# Reading a Minibinder Interface on a TfoX/Sxy Family Protein

## The starting design

The target is a TfoX/Sxy family protein from an Actinomycetes bacterium, possibly just one domain of it. The binder is a 92-residue helical minibinder.

Target sequence: MTDEPEAYRRLVEALLASDPAVSEAQMMGMPSLKLGSKMFGGLTGGHLVLRIGRGRAGELIESGRAKPFDPSGRDRPMKDWAMFPEPDDDWLALAEEAKGQTL

Starting binder: HKFSDDEKLTKKDVKKIFKKFAKKFKKYFSKYGNVDDAKFKKSVKKLTKMFFDRYPNGGSLKPLRKFLAKYFNDEFGEDDDDIMFLVDALLD

Structure prediction before any mutation:
């Protein structure tokens, strides 16, 4: 929380203001975002991670916009997730996309 | 790991396993920025409590692996074999 990118805090505030089903949570110290009971995003250190679906995640990773999210460290990434290392103006739009797929 | 699949685990054993598990998970996050140590330590306590709430008479490594797989599946929502791979990597 104390070392979060400002872009993440702005993203969270926007989501909380616009959608009462969104909440902040923690998964083993990882800041996370939930829609109801389902996690759709969070932070890996200072990088945004989003559950955005394996088709879209693959596109973003192949284009260089995202990196694989691989918490095993053994080249076995979470297929539905993508990691975004650089704060970006479109983080909110990406997070809204991930949230929309978390029905 | 040093425990057999059917060996009963004390609460102290489970705490050690979850502490190691959480430390490996934290290590991945540390590559990308600072991590809140207090929240990771709190997570070890919470997981230990959750495990013994589910298995009040203790358990073995097999129910422990199933418990962790369900925890990660509930959060990440990936294919079962990908989740088990992650769990086993973090328990290694």
């Amino acid at each position: 929380m104390t070392d979060e990118p400002e872009a993440y805090r702005r993203l969270v505030e926007a989501l909380l203001a616009s959608d009462p089903a969104v909440s902040e949570a923690q998964m083993m110290g990882m800041p996370s975002l939930k829609l109801g009971s389902k996690m759709f995003g969070g932070l890996t250190g200072g990088h945004l991670v989003l559950r955005i679906g394996r088709g879209r995640a693959g596109e973003l990773i192949e284009s260089g916009r995202a990196k694989p999210f691989d918490p095993s460290g053994r080249d076995r990434p979470m297929k539905d997730w993508a990691m975004f290392p650089e704060p970006d103006d479109d983080w909110l739009a990406l997070a809204e996309e991930a949230k929309g797929q978390t029905l | 790991h040093k425990f057999s699949d059917d060996e009963k685990l004390t609460k102290k054993d489970v705490k050690k396993i979850f502490k190691k598990f959480a430390k490996k998970f934290k290590k991945y996050f540390s590559k990308y920025g600072n991590v809140d140590d207090a929240k990771f330590k709190k997570s070890v306590k919470k997981l230990t409590k959750m495990f013994f709430d589910r298995y009040p008479n203790g358990g073995s490594l097999k129910p422990l692996r199933k418990f962790l797989a369900k925890y990660f599946n509930d959060e990440f929502g990936e294919d079962d074999d990908d989740i088990m791979f992650l769990v086993d990597a973090l328990l290694d």

Every structure here is a model and every ranking comes from a computed score of the interface; nothing was measured, so whether any of these designs really binds is unknown.

In the starting model, the binder covers a greasy strip of the target centered on M27 and M28. Binder helix 1 brings F21, F25, Y28 and F29; helix 3 brings Y71, F72 and F76. Binder F76 reaches deepest, touching the target's M27, M39, F69, M78 and W81. Around this core lie charges: binder E75 pairs with target K34, binder E78 and D79 with R54, and binder D81 and D82 with R76. Helix 4 finishes the job, resting F85, L86 and A89 along the target's 71–78 stretch.

Each mutant below carries a few changes at once and is compared with the template, the best design so far.

## Helix 4 and the loop before it

With K39R, E78H, D81N and F85I in place, the binder is predicted to underperform the template. In the loop before helix 4, E78 had paired with target R54; H78 turns to K38 and R51 instead. On helix 4, N81 loses its salt bridge to R76, and I85 keeps only R76 of F85's three contacts. R39, on helix 2, still touches Q26. Losing negative charge beside a basic patch is a plausible cost. The template stays as it was.

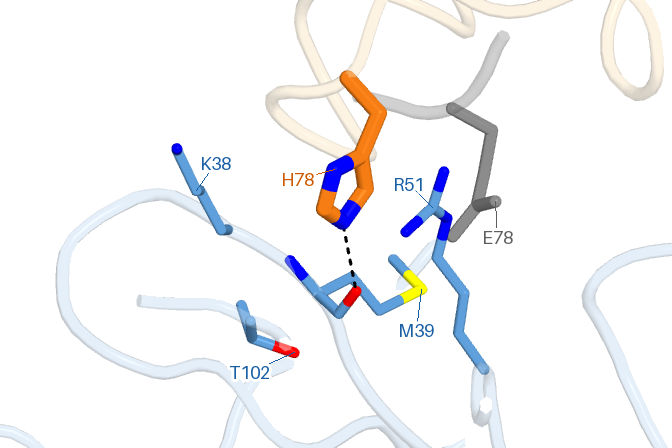
E78H on the binder, with target residues K38, M39, R51 and T102; the old side chain is gray, the new one orange and the target's residues blue. Each close-up shows one of several predicted models, with close polar atoms joined by dashes; some don't hold up in repeat predictions, and the text doesn't count them.

Modeling suggests that, upon K39Q, E78A, F85L and A89L, the binder loses affinity for the target. A78 is too short to replace E78's salt bridge and only grazes target R51. On helix 4, L85 swaps S72 and R74 for M78, while L89 keeps S72 but leaves R74. Q39 holds on to Q26. The missing charge at 78 may again contribute, though the whole pose also shifts. The template is unchanged.

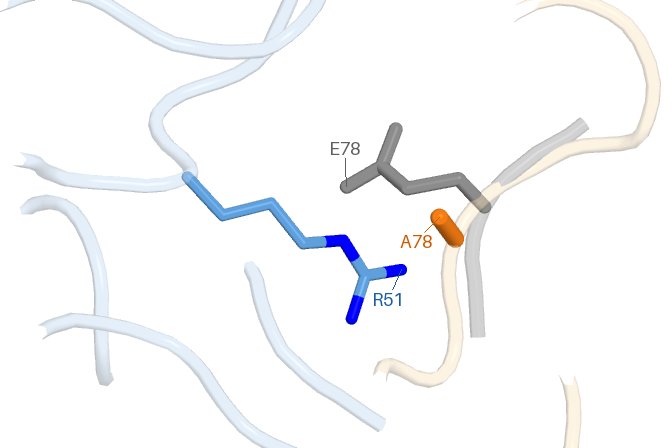
E78A on the binder, with target residue R51.

## The aromatic core of helices 1 and 3

Predicted affinity for the target after F21M, F72R and E78D: sharply reduced. The model no longer settles on a dependable pose, so there are no new contacts to interpret. In the template, F21 on helix 1 and F72 on helix 3 both lie against target methionines, and E78 pairs with R54. Putting a charged arginine among those methionines is a likely problem, but the three changes can't be separated. The template stands.

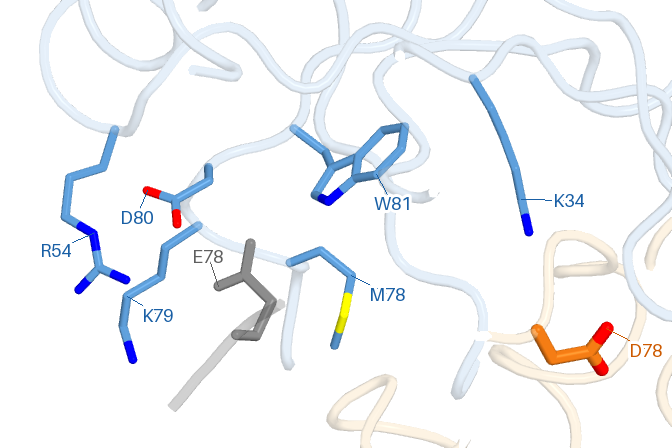
E78D on the binder, with target residues K34, R54, M78, K79, D80 and W81.

With F25Y, F72Y, E75K and F85H in place, the binder is predicted to fall far behind the template. Y25, on helix 1, gains a hydrogen bond to the backbone of target M27 but leaves P71. On helix 3, Y72 keeps M27 and loses M28, while K75 gives up E75's salt bridge to K34. H85, on helix 4, retains only R76. Placing a positive charge near target K34 probably hurts. The template is kept.

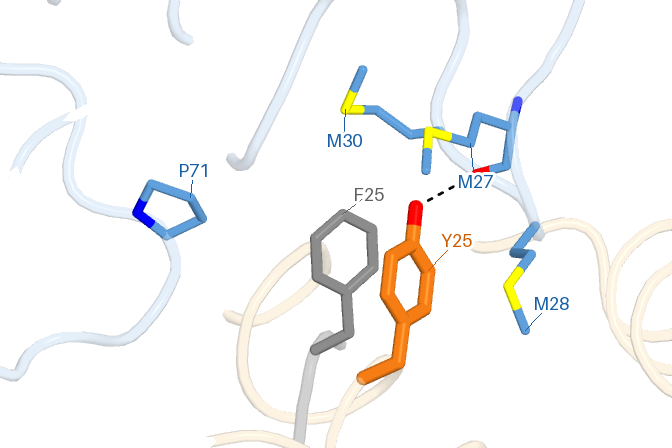
F25Y on the binder, with target residues M27, M28, M30 and P71.

## The loop after helix 1

Modeling suggests that, upon S30N, Y32G and F85A, the binder gains affinity for the target. N30 now touches M30, where S30 touched nothing. G32 gives up Y32's contacts with T44, H47 and M83, and A85 keeps only R76. Nearby, F29's backbone bonds to T44, but that also happens in weaker-ranked mutants, so the contacts don't explain the gain. All three changes carry forward into a new template.

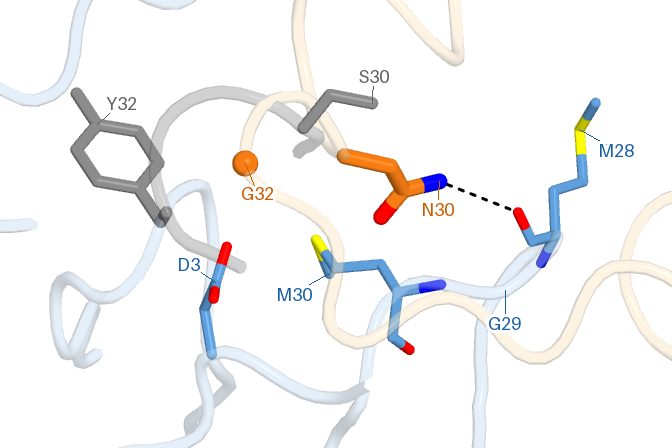
Y32G and S30N on the binder, with target residues D3, M28, G29 and M30.

## Helix 1 against the target's strands

Predicted affinity for the target after Y28L, F40Y, E75Q and D82P: about unchanged. L28, on helix 1, makes only marginal contact with T44 and P71, where Y28 had lain on P71 and S72. Y40 on helix 2 and Q75 on helix 3 keep their methionine contacts. On helix 4, P82 trades salt bridges with R76 and K79 for contact with P77 and M78. Neighboring D81 picks up a salt bridge to R76, which may soften that loss. The template stays.

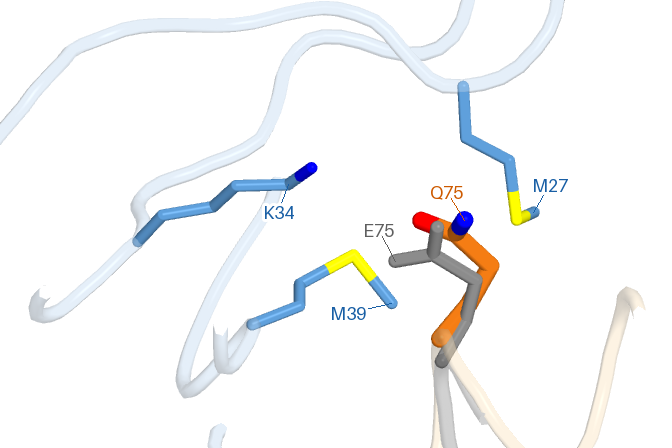
E75Q on the binder, with target residues M27, K34 and M39.

With F29T, F40Y, E75W and D79S in place, the binder is predicted to underperform the template. T29, on helix 1, keeps M30 and its backbone bond to T44 but loses F69 and P71. W75, on helix 3, spreads over A25, M27, K34 and M39, and Y40 still meets M28. In the loop before helix 4, S79 loses D79's salt bridges to R54 and K79. Threonine's smaller side chain probably fills the space near F69 less well. Nothing is carried forward.

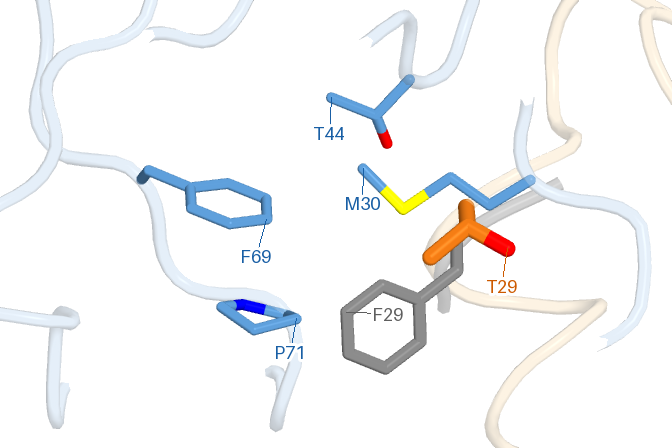
F29T on the binder, with target residues M30, T44, F69 and P71.

Modeling suggests that, upon F29V, N34Q, S43I and G77Y, the binder loses much of its affinity for the target. V29 keeps P71 but leaves M30 and F69. In the loop after helix 1, Q34 drops contacts with P31 and L43. On helix 2, I43 still touches M28 but loses S43's hydrogen bond to Q26. Y77, in the loop before helix 4, gains K38 and R51. Valine's smaller size may cost contact at 29, though the other changes could matter as much. The template holds.

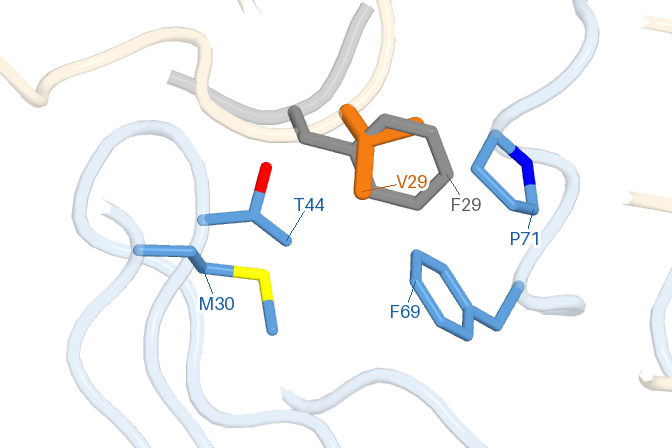
F29V on the binder, with target residues M30, T44, F69 and P71.

## The rim: positions 30, 32 and 89

Predicted affinity for the target after N30D, E75D and A89G: reduced. D30 loses N30's contact with M30. D75, on helix 3, keeps M27 and even gains a salt bridge to K34, while G89, near the end of helix 4, has only slight contact with S72 and R74. The new salt bridge evidently isn't enough, and the contacts don't single out a culprit. The template remains.

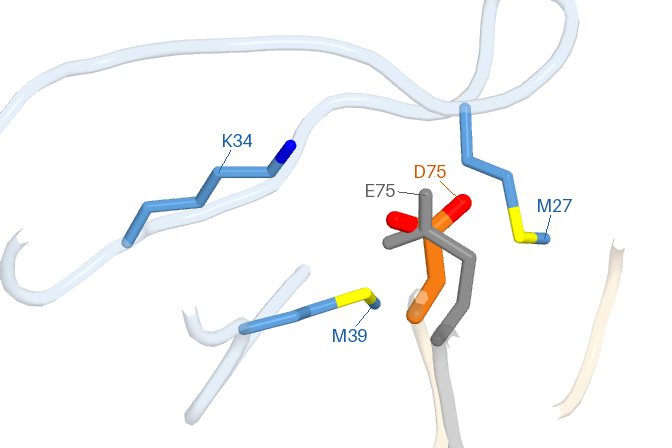
E75D on the binder, with target residues M27, K34 and M39.

With G32R, Y71F and A89R in place, the binder is predicted to underperform the template. R32 gains contact with target G45 and G46, and F71 on helix 3 keeps both M27 and M28. R89, on helix 4, reaches S72 and R74, but brings one positive charge up to another. That repulsion is a reasonable suspect. The template is unchanged.

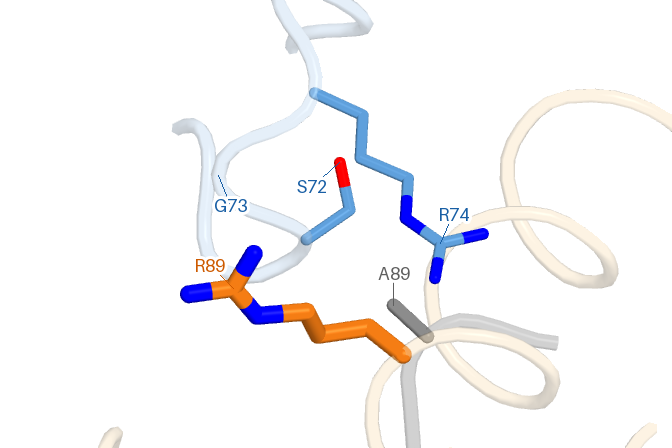
A89R on the binder, with target residues S72, G73 and R74.

## Position 28 and the neighboring loop

Modeling suggests that, upon Y28R, G33L, D82A and M84K, the binder gains affinity for the target. R28 replaces Y28's ring contacts with hydrogen bonds to the backbone of P71 and S72. L33, in the loop after helix 1, settles on P31. On helix 4, A82 exchanges two salt bridges for contact with M78, and K84, like M84, touches nothing. The polar reach of R28 is a likely help, though unproven alone. All four changes join the template.

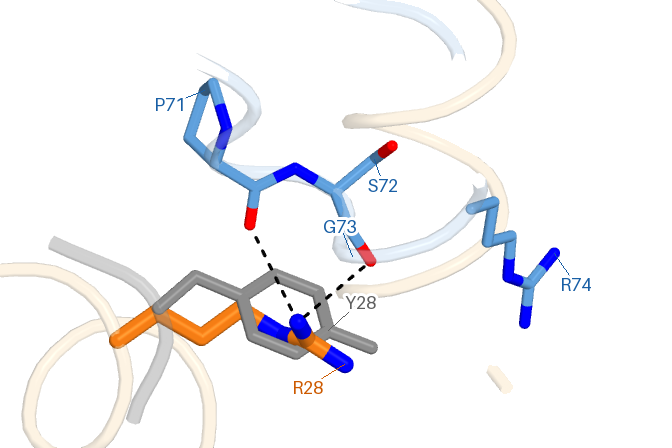
Y28R on the binder, with target residues P71, S72, G73 and R74.

Predicted affinity for the target after N30D, K39R and E75Y: reduced. N30 had been bonding to the backbone of M28 and M30; D30 makes no steady contact. R39, on helix 2, reaches M1 and Q26. Y75, on helix 3, touches M27, S32 and M39 but cannot form E75's salt bridge to K34, a plausible loss. The template stays.

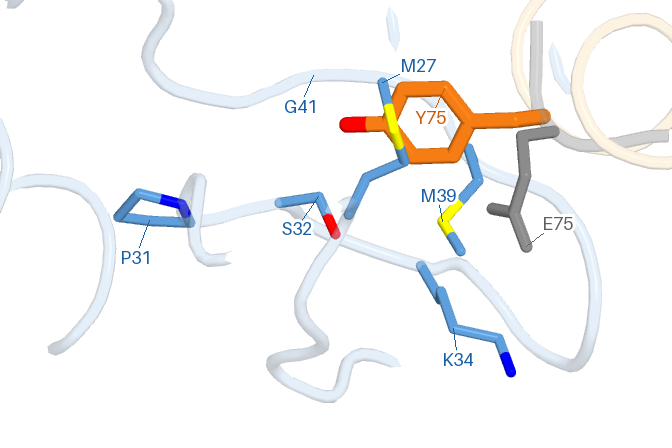
E75Y on the binder, with target residues M27, P31, S32, K34, M39 and G41.

## From the loop into helix 2

With N34K, D36P, K39L and F40Y in place, the binder is predicted to outbind the template. In the loop, K34 lies on target D3 and its backbone bonds there too; P36 just reaches M1. On helix 2, L39 covers Q26 and M28, where K39 touched nothing, while Y40's contact with M28 becomes slight. Greasy leucine suits a methionine neighbor, which may help. E78 loses its salt bridge to R54 along the way. All four changes carry forward.

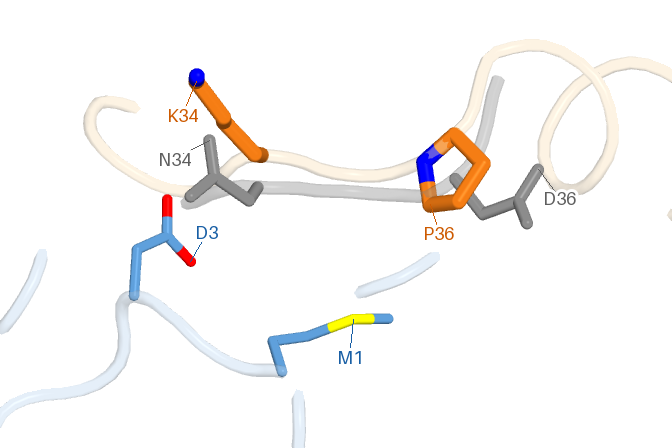
N34K and D36P on the binder, with target residues M1 and D3.

## Back to the methionine strip

Modeling suggests that, upon L39S, Y71L, E75A and F76R, the binder loses much of its affinity for the target. S39 and L71 make no steady contact, and A75 loses both M27 and the salt bridge to K34. R76 gives up F76's broad greasy contacts for slight ones with R51 and M78. A charged side chain fits poorly in such surroundings, a likely part of the drop. The template holds.

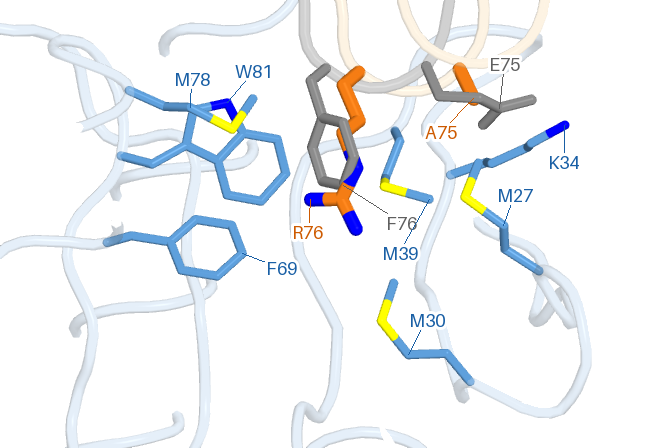
F76R and E75A on the binder, with target residues M27, M30, K34, M39, F69, M78 and W81.

Predicted affinity for the target after A22D, K31N, L33M and Y40L: reduced. M33 leaves D3 and P31 for L43 and G45, keeping E4. D22 on helix 1, N31 in the loop and L40 on helix 2 all make only slight contacts, much as before. R28 also loses its bond to P71's backbone, but no single change clearly explains the result. The template is kept.

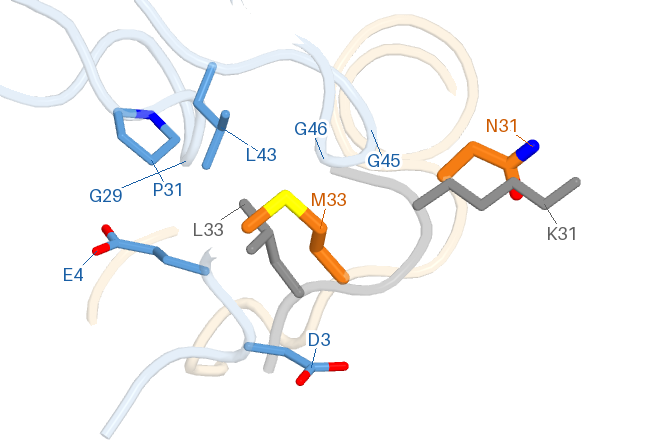
L33M and K31N on the binder, with target residues D3, E4, G29, P31, L43, G45 and G46.

With F25M, Y71H and E75D in place, the binder is predicted to fall far behind the template. M25, on helix 1, keeps M28 but loses M27 and M30. On helix 3, H71 makes no steady contact, and D75 touches M27 and M39 without the salt bridge to K34. Losing aromatic surface over the methionines is a likely contributor. The template stands.

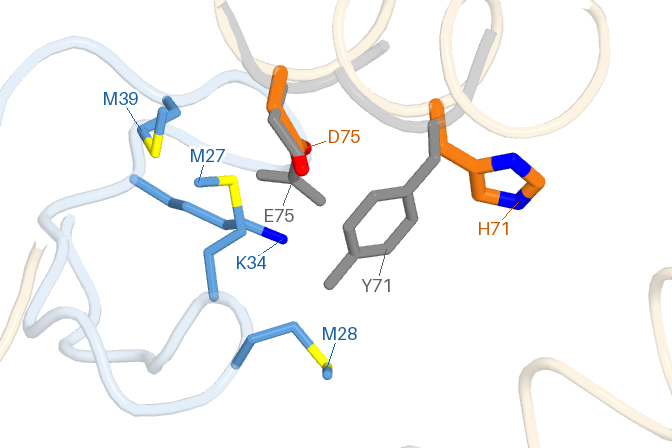
E75D and Y71H on the binder, with target residues M27, M28, K34 and M39.

## The final design

The overall best is therefore the template set by N34K, D36P, K39L and F40Y, on top of the earlier gains. It is predicted to bind far better than the starting design, with a confidently modeled interface.

Final binder: HKFSDDEKLTKKDVKKIFKKFAKKFKKRFNKGLKVPDALYKKSVKKLTKMFFDRYPNGGSLKPLRKFLAKYFNDEFGEDDDAIKALVDALLD

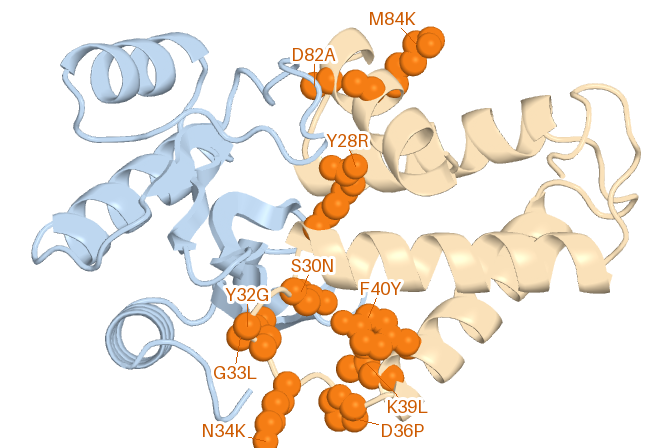
The whole final complex, with the target pale blue, the binder pale orange and the side chains that differ from the start shown as orange spheres.

## What this target wants from a binder

The predictions favor large aromatics over the target's methionine strip. Binder F21, F25, F29, F72 and F76 carry that surface, and every mutant that replaces one of them ranks lower, even with tyrosine at 25 and 72. Y71 belongs here too: phenylalanine keeps its contacts, while leucine and histidine lose them, and all three come in lower-ranked mutants. Charge at 72 or 76 looks especially risky.

Position 75 favors glutamate, which can touch M27 and pair with K34. Glutamine appears in a mutant that holds level; lysine, alanine, aspartate and bulky aromatics appear only in weaker ones.

Near P71 and S72, arginine at 28 looks useful. At 39, leucine is the only replacement seen in a gain; arginine, glutamine and serine are not. In the loop, the favored set is asparagine at 30, glycine at 32, leucine at 33 and lysine at 34, the last beside acidic D3.

On helix 4, small alanines at 82, 85 and 89 serve well, and larger side chains at 85 and 89 bring no gain. Acidic residues at 79 and 81 suit the target's basic K79 and R76, so removing them looks unwise. Because changes came in groups, most of these single-position lessons remain leanings, not proofs.